# Editing a minibinder against a nitroreductase family protein

The target is a nitroreductase family protein from Atribacterota, possibly a single domain of it. Its binding site combines an exposed strand, a neighbouring helix and several loops. Every structure and binding outcome described here was computed rather than measured.

Target sequence: MNKMNFAQFREIVLKRRTIRDFKKDEVNPPDILECIELAIWAPTGGNLQRLRFSIIANGDLVEKIKLYAPGLPKTTPAILVLYSYEKEEYINDFYEEIINYDIGLALQNICLGLYLKGYGSCIVKSFNQFMLNKLLFKKNHKLRILLAWGRIEKFPLPPERKEIKAYLI

Starting binder, 73 residues: NEKLDLLNIHSEEAKKLLLKLYESKDKKEKKELAKKAKKAMAKDGWIFPPIDADDPDDDLVKYIEIIAKRIFG

Modelled complex:
């Protein structure tokens, strides 16, 4: 069994792109479940592990969510919903900041995993928070972010990046 | 307007800005209107952070146009 080297990992990281046009093909929900397992192993603030995940591949529900989420690509076939259970002790600015770090770490693991399984993905925060919370959850839950995911033909070429701002001191 | 209620848009300022954006044919004007509409829509639960966007202002206009077209289209 060949060990993956840095160059191979670098290629994965550099070739993963946000995808905004998906094929109509059905997704396989077990595939993203394996990617969610990768997200669970990301660091979390205080080891709190507050994130919860819902896999939505039902077409009628996907279309209802799109009504309130213009950031979702029109062709989105499936959505991963990241949310949290809101304990009173966590309802403050400190824990709001911390969970945003957890979200970012979890999402990048998921997106890389999806790339390796032949899926594209698109992280979406452009939506109506109040209406989607009502649609998706009972009391004491908060919608954090959406991830569109689905089959694609090919990944687009990378955009330009700014120069690295890293200094050896 | 039933579409405004469906989309949870209660701000009169947001309604006016969305209509102006829907009617505008000037890209620079649309970008300015979209920034103002984003601000006015926040009280009603709408958020529009750009994520991994080549041009965040273009994405904002696109998202706000989708909403405006649903109301006035």

At the start, the binder's short strand paired with the target's backbone at F127, and the following loop reached target T18 and R20. Its first and fourth helices lay against target L67, Y68 and P70. Each trial edited the running best, initially this design.

## 1. D52→W

Against the running best, the D52→W variant won on predicted affinity and was carried forward. The loop aspartate had hydrogen-bonded to target T18 and R20. Tryptophan instead packed against target I123 and I145, while binder D54 gained a salt bridge to target R16. Covering two hydrophobic side chains probably outweighed the lost polar contacts.

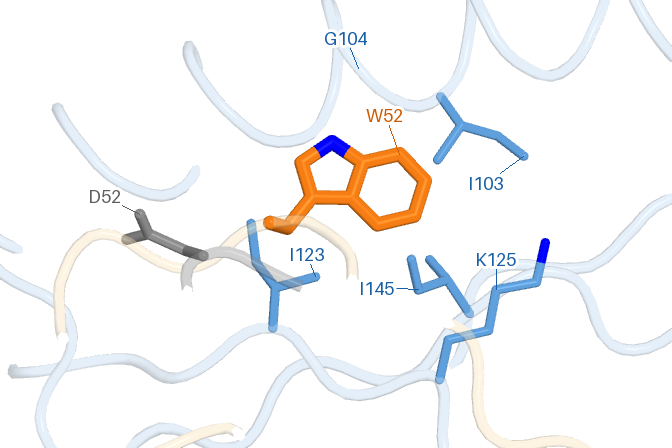
D52→W near target I123 and I145, with the old side chain gray, the new one orange and target residues blue. Each close-up shows one of several predicted models, with close polar atoms joined by dashes; the description keeps to bonds found in a majority of the models.

## 2. Y63→H

The prediction for Y63→H was affinity-neutral, so tyrosine stayed. In the fourth helix, histidine preserved the packing against target P70, G71 and S126 and added a hydrogen bond to S126. Small packing losses elsewhere may have offset that bond.

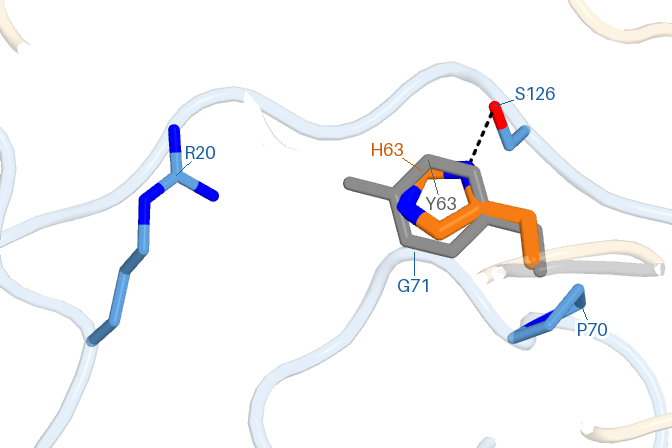
Y63→H beside target P70, G71 and S126.

## 3. I47→V and P49→E

With I47→V and P49→E, modelled binding held, and neither edit was kept. The shorter valine retained the strand's backbone pairing with target F127 but lost its packing there. Glutamate, which has the backbone NH that proline lacks, bonded to the backbone of target K125. Gain and loss may have cancelled.

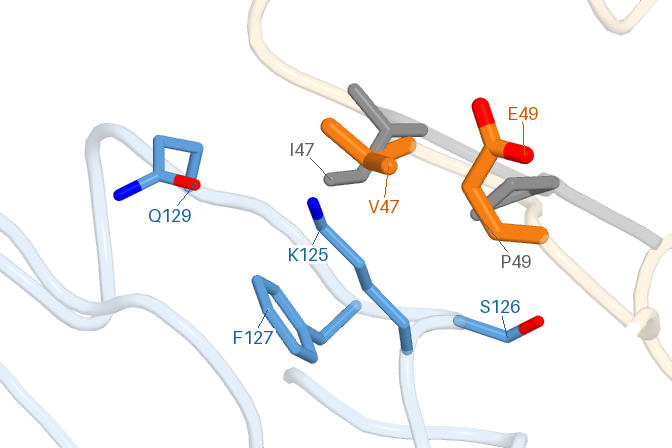
I47→V and P49→E along target K125, S126 and F127.

## 4. L7→I

The L7→I variant lost heavily to the running best on predicted affinity. Leucine in the first helix had rested on target L67, which isoleucine only grazed. Isoleucine branches closer to the backbone and suits helices less well, so shape probably mattered here as much as hydrophobicity.

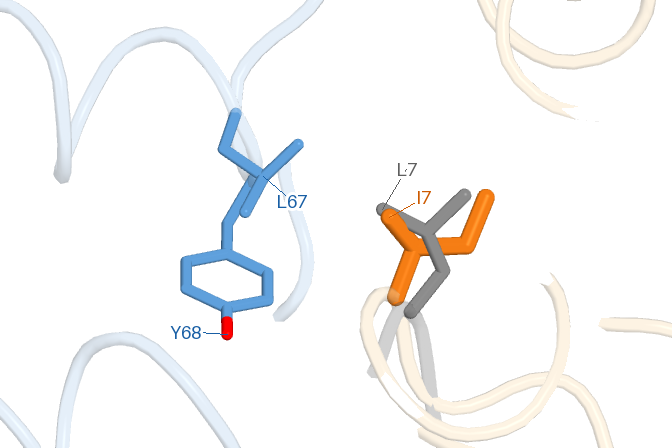
L7→I near target L67 and Y68.

## 5. D57→L

D57→L was computed to be affinity-neutral and was not adopted. Both side chains lay against target R20, suggesting that this loop position did not depend on its negative charge.

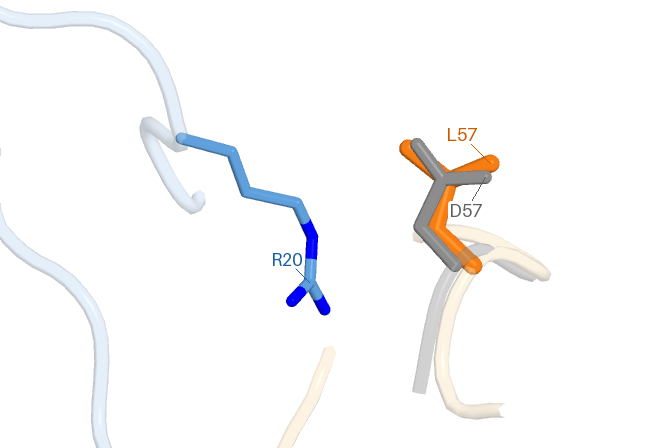
D57→L beside target R20.

## 6. D54→M and D55→L

Under D54→M and D55→L, predicted binding worsened sharply, and the variant could not be placed reliably on the target. These loop aspartates had formed salt bridges with target R16 and R20, respectively, and D54 had also hydrogen-bonded to target T18. Removing both charges beside these arginines was plausibly too costly.

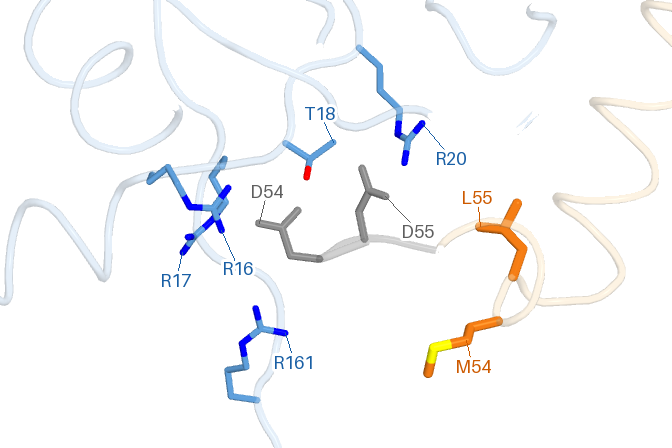
D54→M and D55→L laid onto the earlier pose, near target R16, T18 and R20.

## 7. D44→E and I47→L

The D44→E and I47→L variant lost to the running best on modelled affinity. Loop position 44 kept its backbone hydrogen bond to target N128. Leucine maintained the strand pairing and its contact with target K125, but traded packing on target F127 for Q129. These small changes did not identify the responsible edit.

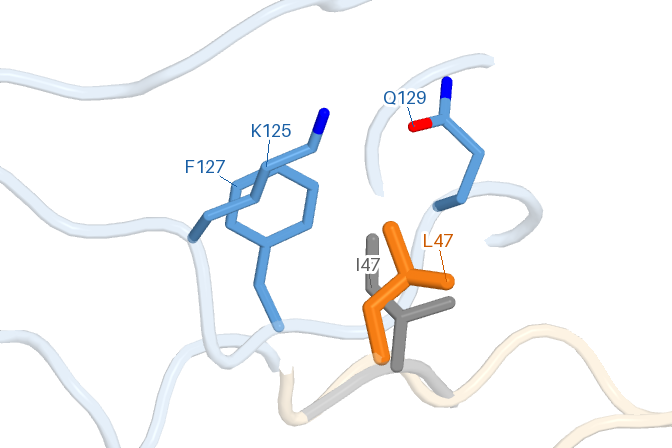
I47→L against target K125, F127 and Q129.

## 8. P49→G and D54→P

P49→G with D54→P was predicted to enhance affinity, and the pair entered the running best. Glycine gave up proline's packing on target K125 but hydrogen-bonded through its backbone to K125 and S126. Proline at 54 exchanged polar contacts with target R16 and T18 for packing on target P159. Longer strand pairing and a stiffer loop may both have helped. The salt bridge from position 54 was dispensable in this combination.

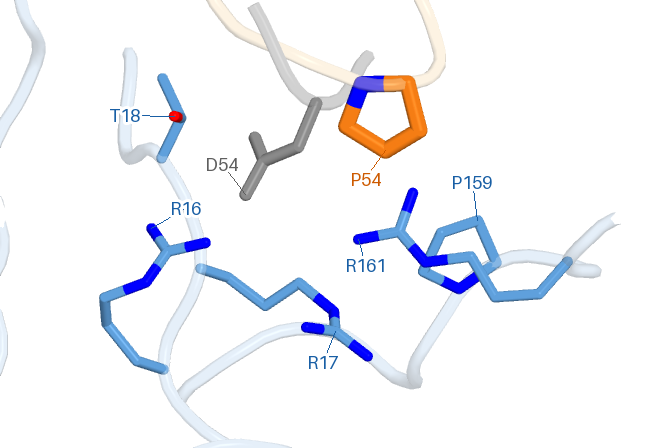
D54→P near target R16, T18 and P159.

## 9. Y63→H and R70→V

With Y63→H and R70→V, computed binding improved, and both edits were carried forward. Histidine again kept the ring packing and added a hydrogen bond to target S126. Arginine, also in the fourth helix, had packed against target L67 and bonded to its backbone, whereas valine made no lasting contact. Y63→H alone had been neutral on an earlier design, so the gain could have come from R70→V, the combination or the altered loop. The contacts did not settle this.

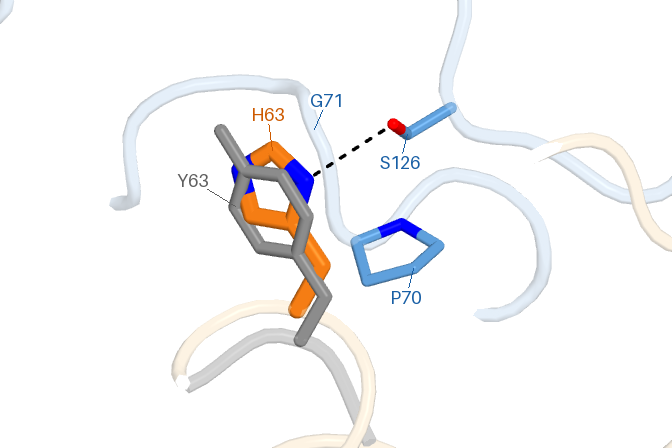
Y63→H with target P70, G71 and S126.

## 10. L6→I and I66→S

Against the running best, L6→I with I66→S lost on predicted affinity. Position 6 kept its backbone bond to target Y68 but stopped packing on target L67. The small, polar serine scarcely reached target P70, which isoleucine had covered. Each helix thus gave up a hydrophobic contact, and either loss could have mattered.

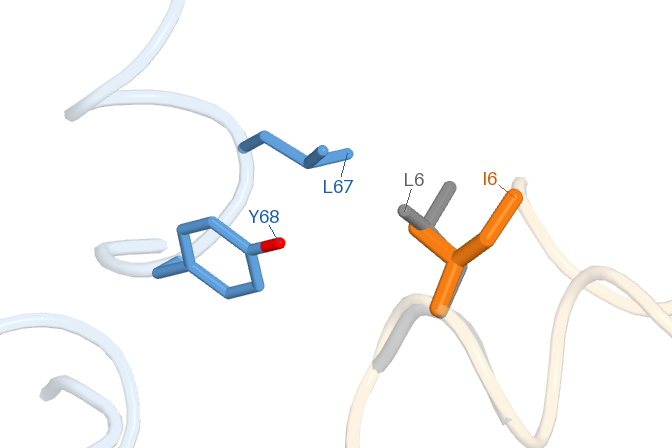
L6→I beside target L67 and Y68.

## 11. W46→H

W46→H was predicted to be strongly affinity-reducing, leaving no dependable bound structure. From the binder's strand, tryptophan had spanned target Y68, P70, F127 and N128. Histidine's smaller, more polar ring probably could not fill this largely hydrophobic space between the target's helix and strand.

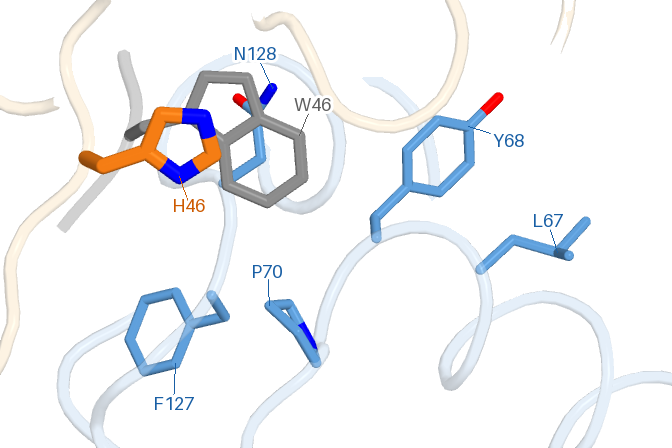
W46→H among target Y68, P70, F127 and N128.

## 12. L6→W and N8→V

Modelled binding worsened with L6→W and N8→V. Valine touched target M131 as the loop asparagine had. Tryptophan retained the backbone bond to target Y68 but, despite its size, lost the packing on target L67. This echoed trial 10 and hinted that leucine fitted best, although position 6 was never edited alone.

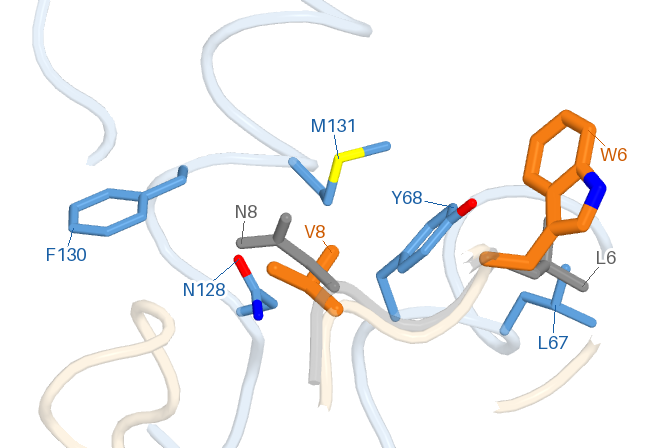
L6→W and N8→V near target L67, Y68 and M131.

## 13. L7→I and G49→E

The L7→I and G49→E variant fell far behind the running best on predicted affinity. Isoleucine did pack on target L67 this time. Glutamate gained a salt bridge to target K125 but lost the backbone bond to target S126, and binder I51 and W52 shed contacts. L7→I had been damaging alone, so glutamate was not necessarily responsible, and poor reach could not be the whole explanation for isoleucine.

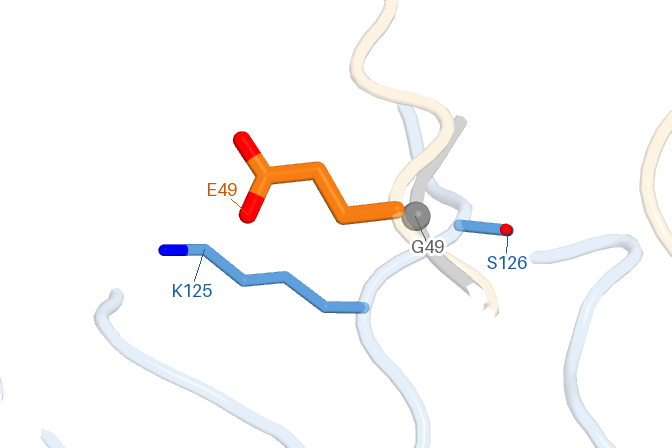
G49→E beside target K125 and S126.

## 14. D44→A and F48→L

D44→A with F48→L was computed to reduce affinity greatly. Alanine kept the backbone bond to target N128, and strand position 48 only brushed the target with either side chain. However, binder G49 lost its bond to target S126, and binder I51 left target R20 and C122. The edited residues may have supported the binder's own shape, since their direct contacts explained little.

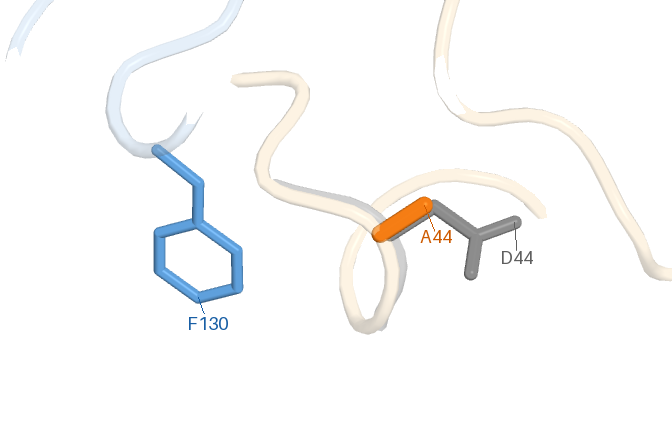
D44→A near target F130.

## 15. G45→L and I51→H

With G45→L and I51→H, predicted binding worsened greatly and the binder shifted on the target. Leucine kept the backbone bond to target Q129 and added packing on target F130. Histidine lost isoleucine's contact with target C122 and hardly met R20. A polar ring may have suited that spot poorly, but the two loop edits could not be separated.

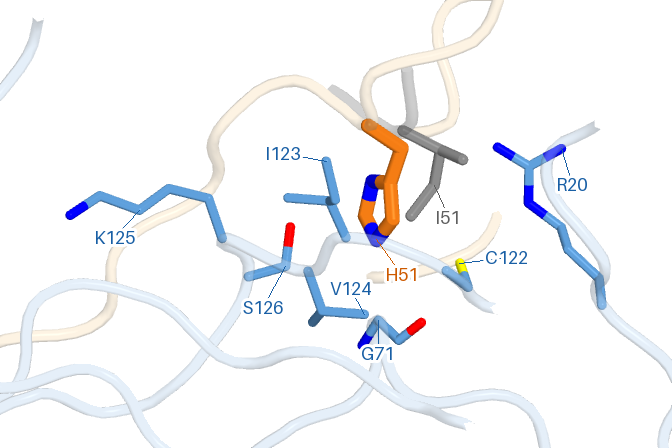
I51→H near target R20 and C122.

## 16. G45→K

Against the running best, the G45→K variant lost by a wide margin on modelled affinity. Like leucine, lysine preserved the bond to target Q129 and reached target F130, yet binder G49 and I51 lost contacts farther along. Glycine may have permitted a backbone shape or close approach that these larger residues hindered.

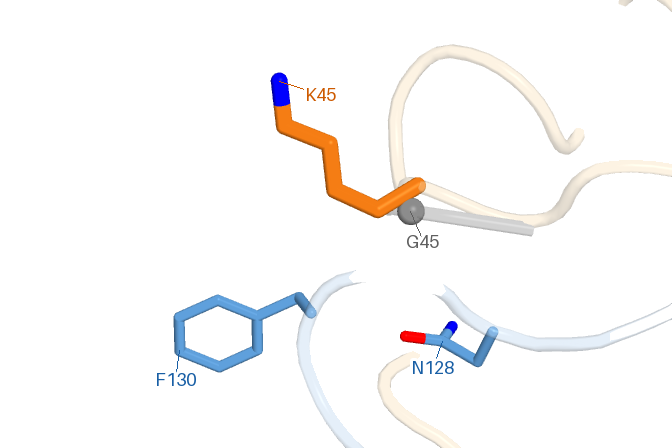
G45→K beside target N128 and F130.

## 17. D44→E and D59→R

D44→E with D59→R was predicted to be affinity-reducing. Glutamate again kept the backbone bond to target N128. In the fourth helix, arginine replaced a salt bridge to target R20 with a nearby like charge, although binder D55 formed a new bridge to R20. Repulsion was a plausible cause, but D44→E had also appeared in a predicted loss in trial 7.

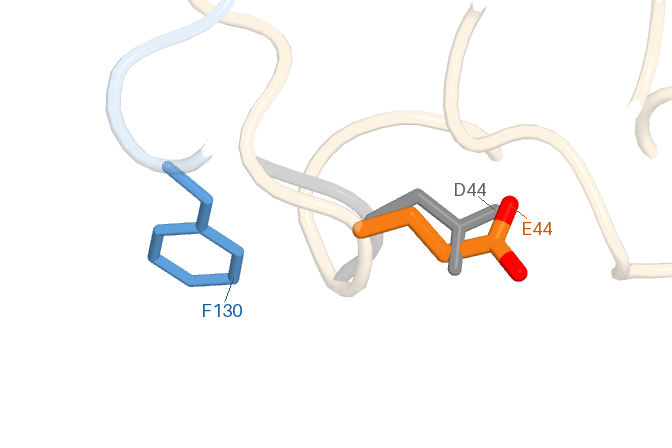
D44→E near target F130.

## What this target wants from a binder

The best design came from trial 9 and carried P49→G, D52→W, D54→P, Y63→H and R70→V. Its interface was confidently modelled, and its predicted binding was far better than the starting design's.

Final binder: NEKLDLLNIHSEEAKKLLLKLYESKDKKEKKELAKKAKKAMAKDGWIFGPIWAPDPDDDLVKHIEIIAKVIFG

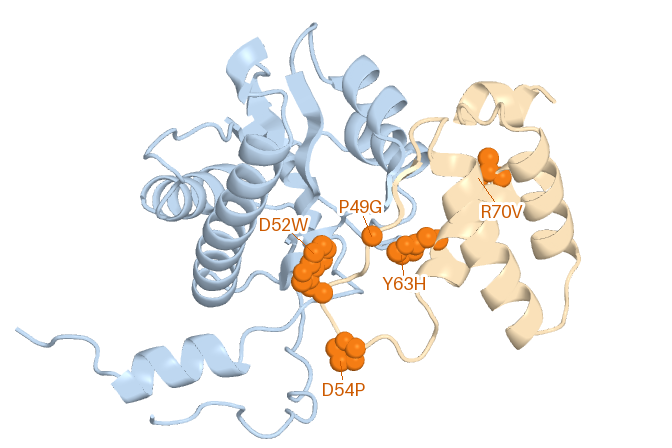
The final complex, with the target pale blue, the binder pale orange and side chains changed from the start as orange spheres.

The predictions favored backbone pairing from binder G45, I47 and G49 to target Q129, F127 and K125, anchored by large aromatic side chains. Binder W46 lay among target Y68, P70 and F127, and W52 covered target I123 and I145. Single edits supported both tryptophans, along with glycine at 45 and leucine at 7.

Evidence from paired edits was less direct. It favored binder L6 against target L67, I51 against C122, I66 against P70, P54 against P159 and an acidic residue at 59 facing R20. Binder position 63 accepted tyrosine or histidine, and position 70 needed no target contact.

The predictions argued against shrinking binder W46, putting a large side chain at 45 or placing isoleucine at 7. More tentatively, they discouraged replacing binder D44 or F48, making 54 and 55 hydrophobic together, and bringing positive charge near target R20. An added contact was not enough by itself, as several variants gained one while losing others along the strand and loop.